A binder for this site on the ribonuclease VapC has to satisfy different kinds of chemistry at once. The largely helical surface mixes exposed nonpolar side chains with glutamates, arginines and polar amides, so covering the greasy parts means coming close to charges of both signs. The binder here is a nanobody, and any effect on binding described below is predicted by computation, as are the structures, with nothing measured.

Target sequence: MAYLIDTNVLCEQRKGPSADPGVQRFALRCEEEGDQPQISAISLGEIRYGIEKLRHRGDLPQADGLENWFAEVLFEYQNRVLPVDAEVAQLWGHLRVPHQQDPVDKLIAATAIAHGLTMVTRNVRHFQQAGLDIVNPFSN

Starting nanobody: QLQLVESGGGLVQAGGSMRLSCAASRNDNIFIMGWHRQAPGKQRELVAKIDGFGTAFADSVKGRFTISRDNTKNTVYLQMNSLKVEDTAVYYCAAYDSLERRIYWGQGTQVTVSS

This is the structural model for those sequences.
């Protein structure tokens, strides 16, 4: 089974042993089955945005901590970051009509659809009408 | 600019051991060093990494591989024990520069494990 995980699932995995038990089980199952989940380039942008907000507000210790973690994500996911290419962009445009809400979520959904991936997310309702296979790994 | 030079690959029988070395041209701002591998027809995957906080390994190599870093020589080592045919791949040294926010790659070294 091939997966695309969203930014929230990725951030939850950062917590390691303190992560949601369902997210931990999902990660263990992927390792046991030899599945390497992919992420959207848009998730990298969301993480960068969060770091830069902390720096702007002067919370430098927290920003530096996230920066170090983000380096680890980039080091691990080098070949598993999916870009927004022309095919994804056109599908994204299609998904935004007639309902224009949540364009970033729809861009991530378009990425999953274009690559035939199962979307792994807490926000199942945001993706239900995209014709996409969805898994919520969270226990709560 | 960072240059990474791997050495130590080659042919080994299953159950054997091999050590890979990767020399970096500098050490400043290099937060993470480690190894990825790519088997024929497969995606490149993380094998092992080392930073100031510790080490991490792919599950498939845990207990068999170790990683160490000698900052005085700007070199990272991958000790591979109990090698399996499934470990056959091109092994790439990688380093993350925290100032540039960029990953640098070596040219790769072939490791072939025969049965």
């Amino acid at each position: 089974m091939a997966y695309l995980i969203d930014t929230n699932v990725l951030c939850e995995q950062r917590k390691g042993p303190s992560a949601d038990p369902g997210v931990q089980r999902f990660a263990l199952r992927c390792e046991e089955e030899g599945d390497q989940p992919q992420i959207s380039a848009i998730s990298l942008g969301e993480i960068r945005y969060g770091i830069e907000k902390l720096r702007h507000r002067g919370d430098l210790p927290q920003a530096d901590g996230l920066e170090n973690w983000f380096a680890e994500v980039l080091f691990e996911y080098q070949n598993r970051v999916l870009p927004v290419d022309a095919e994804v962009a056109q599908l994204w445009g299609h998904l935004r009509v007639p309902h224009q809400q949540d364009p970033v979520d729809k861009l991530i959904a378009a990425t999953a659809i274009a690559h035939g991936l199962t979307m792994v997310t807490r926000n199942v309702r945001h993706f239900q009408q995209a014709g996409l296979d969805i898994v919520n790994p969270f226990s709560n | 600019q960072l240059q990474l030079v791997e050495s130590g690959g080659g042919l080994v029988q299953a159950g054997g051991s091999m050590r890979l070395s990767c020399a970096a041209s500098r050490n400043d701002n290099i937060f993470i060093m480690g190894w990825h591998r790519q088997a024929p027809g497969k995606q490149r995957e993380l094998v092992a990494k080392i930073d100031g906080f510790g080490t991490a390994f792919a599950d498939s190599v845990k207990g068999r591989f170790t990683i160490s870093r000698d900052n005085t020589k700007n070199t990272v080592y991958l000790q591979m024990n109990s090698l399996k045919v499934e470990d056959t791949a091109v092994y790439y040294c990688a380093a993350y520069d925290s100032l540039e926010r960029r990953i640098y790659w070596g040219q790769g070294t072939q490791v072939t494990v025969s049965s």

Numbering runs sequentially along each chain and follows no antibody scheme. Each variant makes one edit to the current lead, the best design so far, and is compared with it.

## Variant 1: F31Y

Q: The nanobody's F31, in CDR1, rests against target N68 and A71. What does adding a hydroxyl through F31Y do?

A: Predicted binding is essentially unchanged, and F31 stays. Tyrosine meets the same target residues, which suggests that the shared ring makes the contact and the hydroxyl adds little.

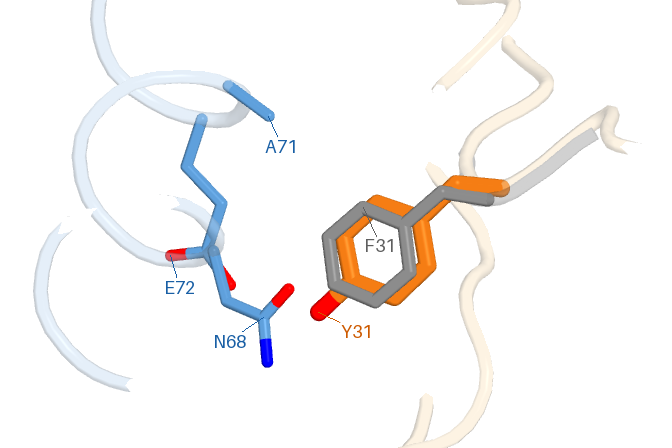
F31Y beside target N68, A71 and E72, with the old side chain gray, the new one orange and target residues blue. These views use one predicted model apiece and draw its polar contacts as dashes; the description keeps to bonds found in a majority of the models.

## Variant 2: A94V

Q: At the base of CDR3, the methyl group of A94 touches target F75. How does the bulkier A94V fare?

A: It comes out far behind in the prediction, with no reliable placement on the target. Valine's extra methyl groups probably take up room that the target's ring needs.

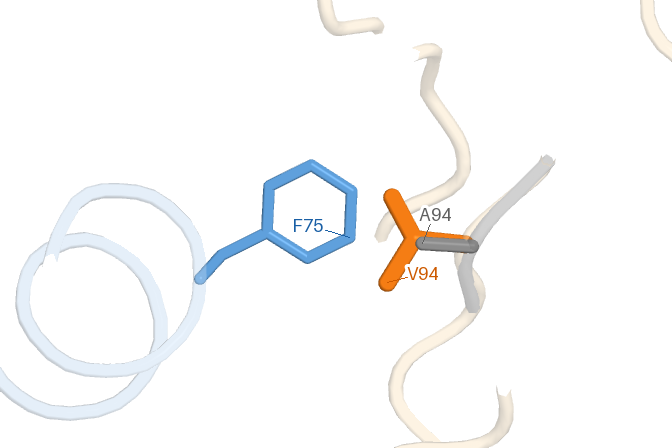
A94V laid onto the earlier design's pose, with target F75.

## Variant 3: R101V

Q: R101 in CDR3 forms a salt bridge with target E67, but also lies against target R48 and near R55, both positive like itself. What follows when R101V removes the charge?

A: The result is a large predicted loss, and the complex cannot be modelled with confidence. Arginine's salt bridge and long reach seem to be worth more than any relief from repulsion.

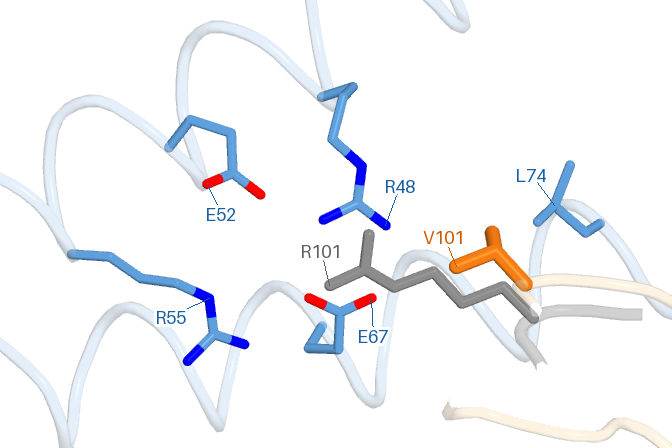
R101V with target R48, E52, R55, E67 and L74.

## Variant 4: Y96K

Q: The ring of Y96 in CDR3 covers target A71 and L74. What happens when Y96K puts a flexible, positive side chain there?

A: Predicted binding is sharply reduced, and no dependable pose emerges. Lysine likely makes a poor substitute because it lacks a flat face and brings a charge to nonpolar partners.

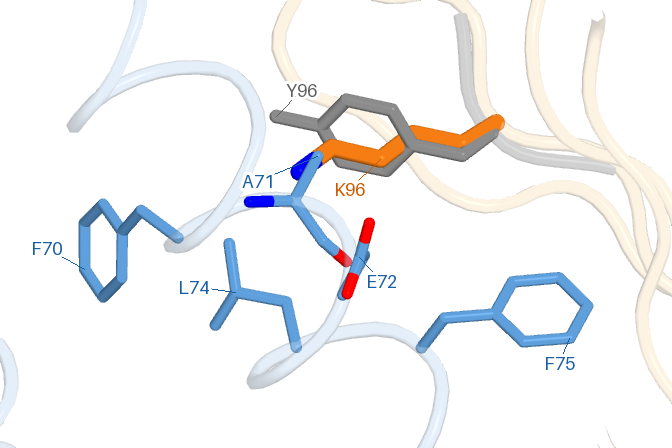
Y96K overlaid on the earlier pose, with target F70, A71, E72, L74 and F75.

## Variant 5: Y96V

Q: Y96V replaces the same ring over target A71 and L74 with a small nonpolar side chain. How does it compare?

A: The edit is predicted to be very harmful, leaving the binding geometry uncertain. Hydrophobic character alone appears insufficient, and valine may be too short to span the space that tyrosine fills.

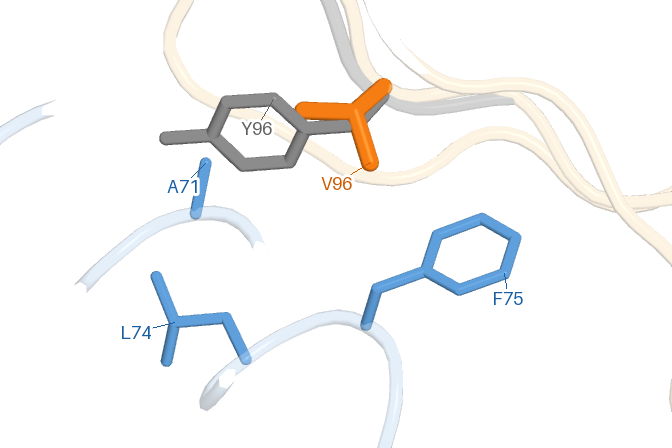
Y96V placed on the earlier pose, near target A71, L74 and F75.

## Variant 6: G34K

Q: G34 in CDR1 only grazes target F75. What is the effect of giving it a long side chain with G34K?

A: This variant falls far behind in the prediction and has no convincing bound arrangement. Glycine's lack of a side chain may leave space for the target's ring, space that lysine would crowd.

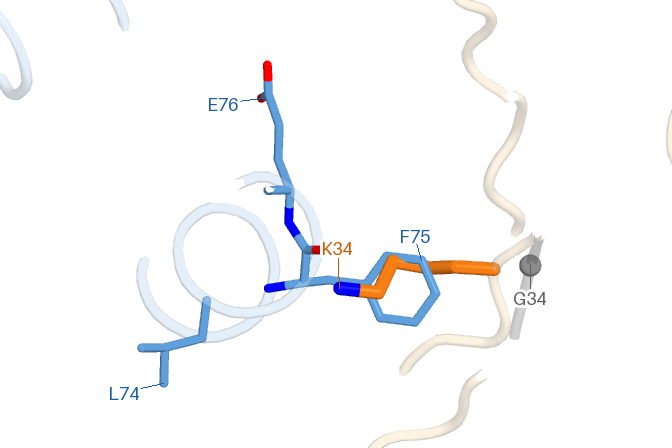
G34K superimposed on the earlier pose, with target L74, F75 and E76.

## Variant 7: I32L

Q: I32 in CDR1 fits against target A71, E72 and F75. I32L keeps its volume and moves its branch point. Does that matter?

A: It does, bringing a large predicted loss. No trustworthy new contacts are available, but such a response to an isomer suggests that this position depends on exact shape.

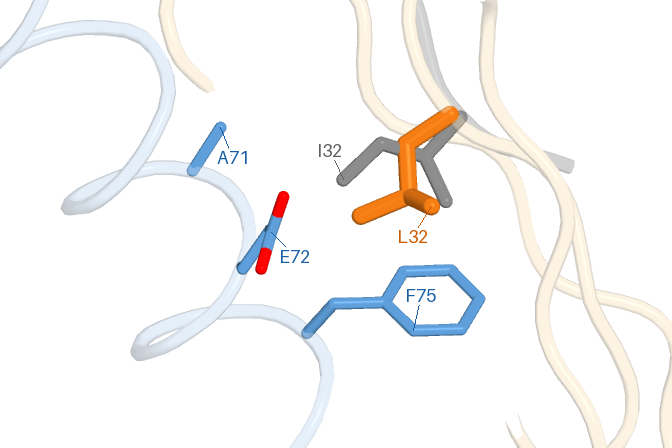
I32L with target A71, E72 and F75.

## Variant 8: R101H

Q: R101H puts a polar ring in place of the arginine that pairs with target E67 beside R48 and R55. How does histidine do?

A: Predicted binding is reduced, and the nanobody's placement becomes doubtful. Histidine is shorter and mostly uncharged at neutral pH, so it probably cannot maintain the salt bridge.

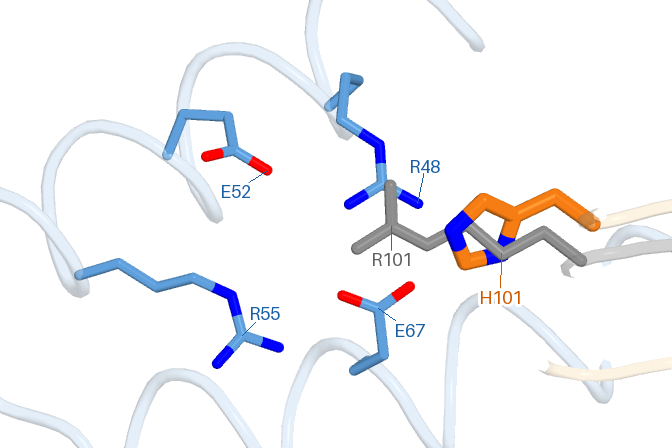
R101H with target R48, E52, R55 and E67.

## Variant 9: I103F

Q: I103 in CDR3 leans on target L74. What comes of enlarging it to an aromatic ring with I103F?

A: The edit is predicted to be strongly harmful, and no clear binding mode remains. A plausible reason is that the rigid ring is too large for the space beside the target helix.

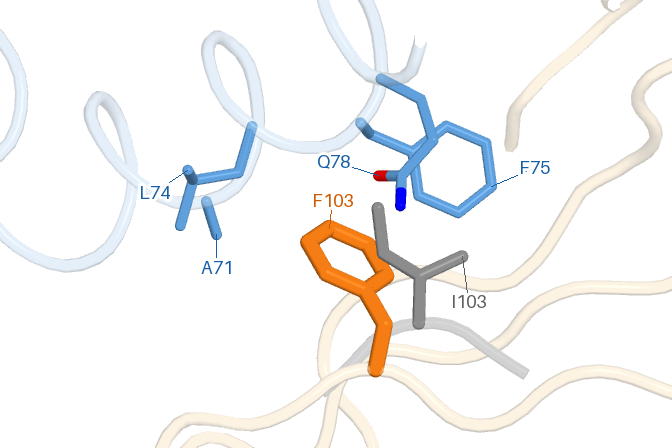
I103F with target A71, L74, F75 and Q78.

## Variant 10: I103V

Q: I103V trims one carbon from that same isoleucine against target L74. Where does this variant land?

A: It comes out ahead in the prediction and becomes the current lead. V103 lies against target F75 and Q78 in place of L74. Taken with the phenylalanine result, this suggests that a compact side chain lets the two surfaces settle together more comfortably.

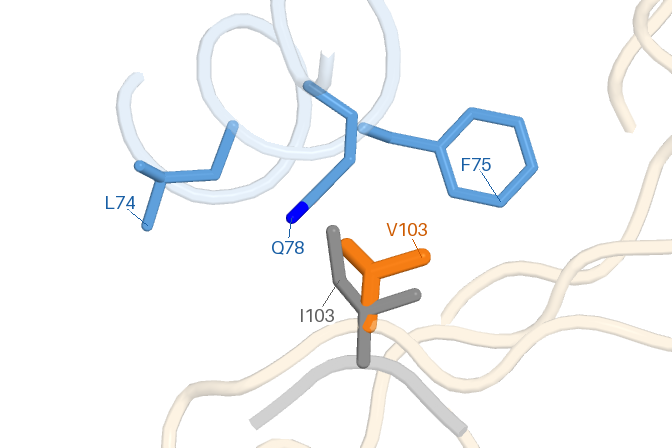
I103V with target L74, F75 and Q78.

## Variant 11: R101L

Q: With V103 in place, R101L substitutes a sizeable hydrocarbon for the arginine that touches target R48 and pairs with E67. What results?

A: Predicted binding is greatly reduced, with no well-defined complex. Leucine can mimic part of arginine's nonpolar stem, so the missing length and charged tip are the likely cause.

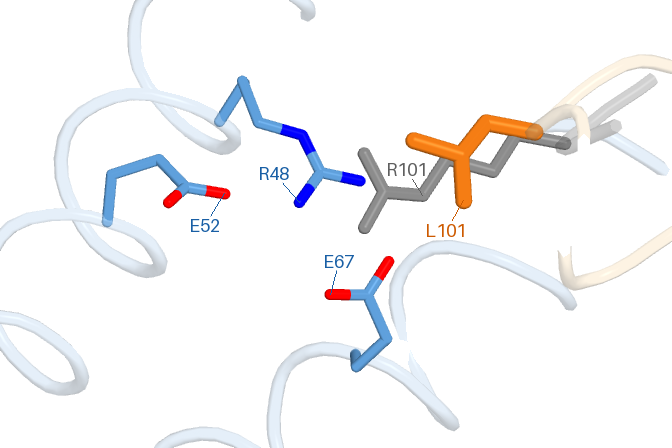
R101L with target R48, E52 and E67.

## Variant 12: I32V

Q: I32V shortens the isoleucine that contacts target A71, E72 and F75, while keeping its branch point. What does the trim do here?

A: It produces a large predicted loss, and the pose is unresolved. Since leucine also fell behind, the position appears to need both the length and the branching of isoleucine.

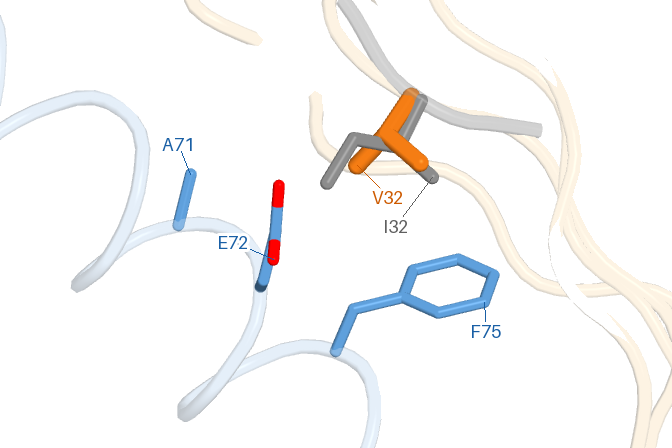
I32V laid onto the earlier pose, with target A71, E72 and F75.

## Variant 13: R101H

Q: R101H again replaces the salt-bridge partner of target E67, this time in a nanobody carrying V103. How does it fare in this setting?

A: It comes out far behind the current lead in the prediction, again without a credible pose. The edit at 103 apparently does nothing to make arginine's reach and charge dispensable.

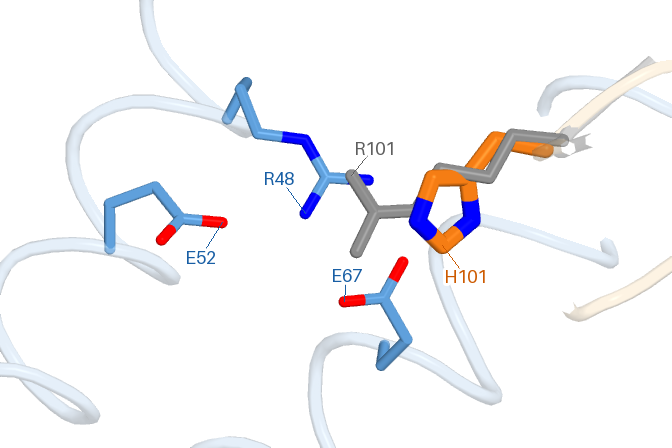
R101H with target R48, E52 and E67.

## Variant 14: D51R

Q: D51 in CDR2 sits near the like charge of target E72, which already pairs with the nanobody's K49. What does reversing the charge through D51R do?

A: It gives a predicted gain and is carried forward. R51 lies along target E72 and forms a salt bridge with it, so the benefit probably comes from turning repulsion into attraction. Shifts elsewhere may also count: binder R101 gains a salt bridge to target E52, binder W105 gains a hydrogen bond to target Q78, and binder F53 loses contact with target N68.

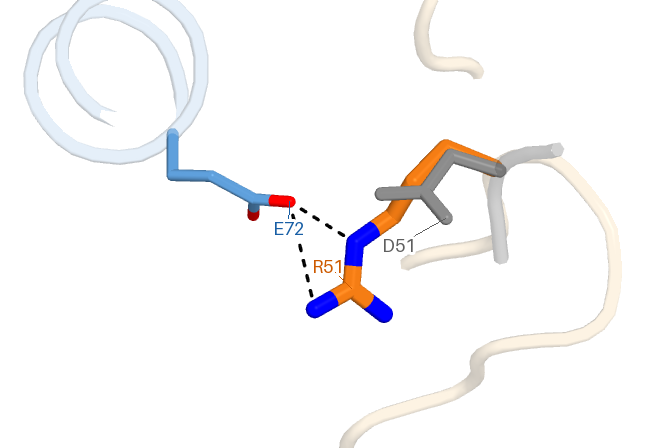
D51R with target E72.

## Variant 15: R101T

Q: The nanobody's R101 now pairs with both target E52 and E67, still close to R48 and R55. How does the small, polar replacement R101T perform?

A: It is predicted to be highly harmful, and its contacts cannot be assigned reliably. A short side chain with a hydroxyl presumably cannot stand in for a long cation reaching those glutamates.

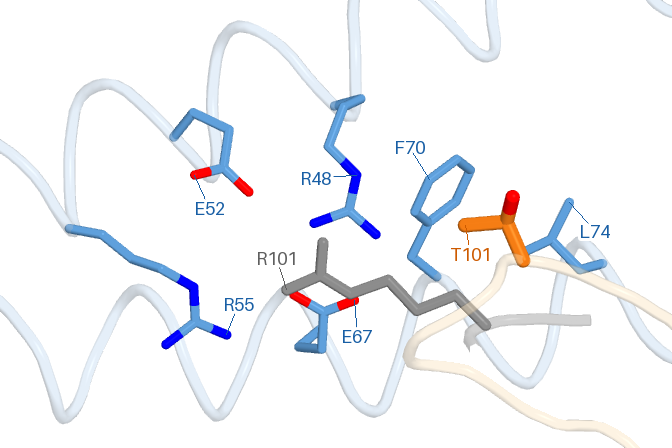
R101T overlaid on the earlier pose, with target R48, E52, R55, E67, F70 and L74.

## Variant 16: A56S

Q: A56 in CDR2 has no consistent contact with the target. Does adding a hydroxyl through A56S change anything?

A: Predicted binding is improved, and the edit joins the current lead. S56 makes no lasting target contact either, so the contacts do not explain the gain.

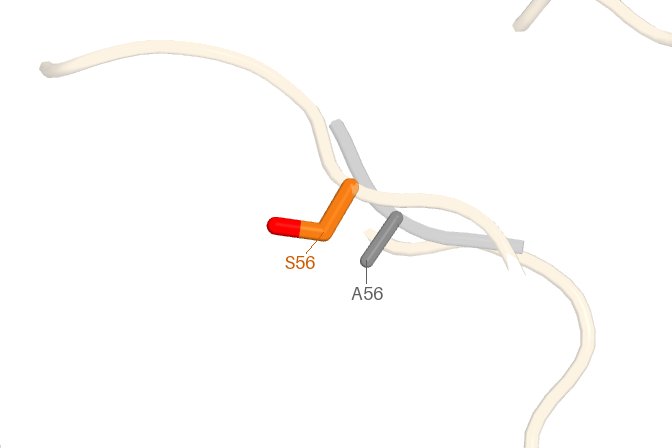
A56S, with no target residue close enough to be drawn.

## Variant 17: Y96F

Q: Y96F keeps the CDR3 ring that covers target A71 and L74 and removes its hydroxyl. What is the effect?

A: The effect is a large predicted loss, so Y96 stays. The nanobody is modelled in a different pose, with F96 against target L91, H94, L95 and I113. Alongside the lysine and valine results, this suggests that the whole tyrosine matters, although its original contacts show no specific role for the hydroxyl.

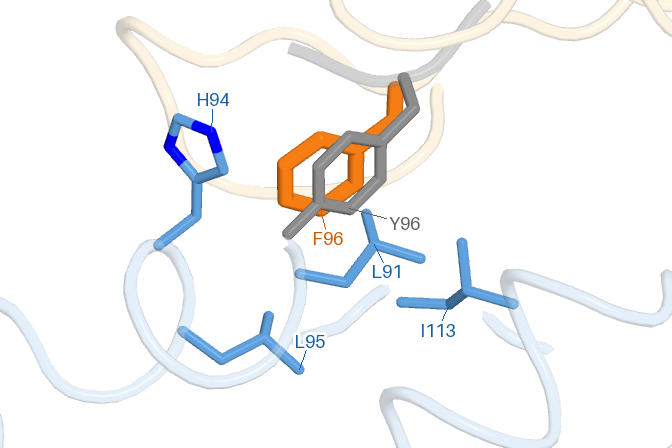
Y96F with the old binder laid onto the new pose, beside target L91, H94, L95 and I113.

## The resulting design

The best design overall carries I103V, D51R and A56S. It comes out far ahead of the start in the prediction, and its interface is modelled with moderate confidence.

Final nanobody: QLQLVESGGGLVQAGGSMRLSCAASRNDNIFIMGWHRQAPGKQRELVAKIRGFGTSFADSVKGRFTISRDNTKNTVYLQMNSLKVEDTAVYYCAAYDSLERRVYWGQGTQVTVSS

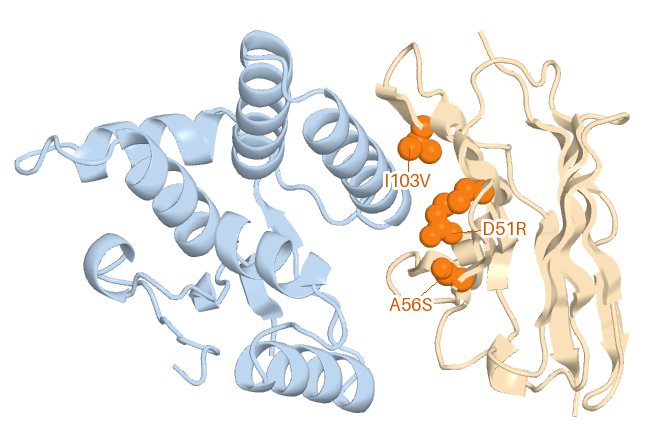
The whole final complex, with the target pale blue, the binder pale orange and side chains that differ from the start as orange spheres.

The predictions favor a closely fitted nonpolar surface over target A71, L74 and F75. On the nanobody, that means isoleucine at 32, tyrosine at 96, a compact valine at 103, and small residues at G34 and A94. Position 31 accepts either phenylalanine or tyrosine. The binder's framework also takes part, though no edit tests it: H36 and L46 meet target F75 and E76, while R44 and W105 form hydrogen bonds with target N79 and Q78, respectively.

Around this patch, the predictions favor long, positive side chains facing glutamates, with binder K49 and R51 at target E72 and binder R101 at target E67, despite the target arginines nearby. They also prefer serine to alanine at binder position 56, for no evident reason. They argue against an acidic residue at 51, added bulk at 34, 94 or 103, and shorter, uncharged residues at 101. At 32 and 96, even the closest chemical relatives are predicted to be very harmful.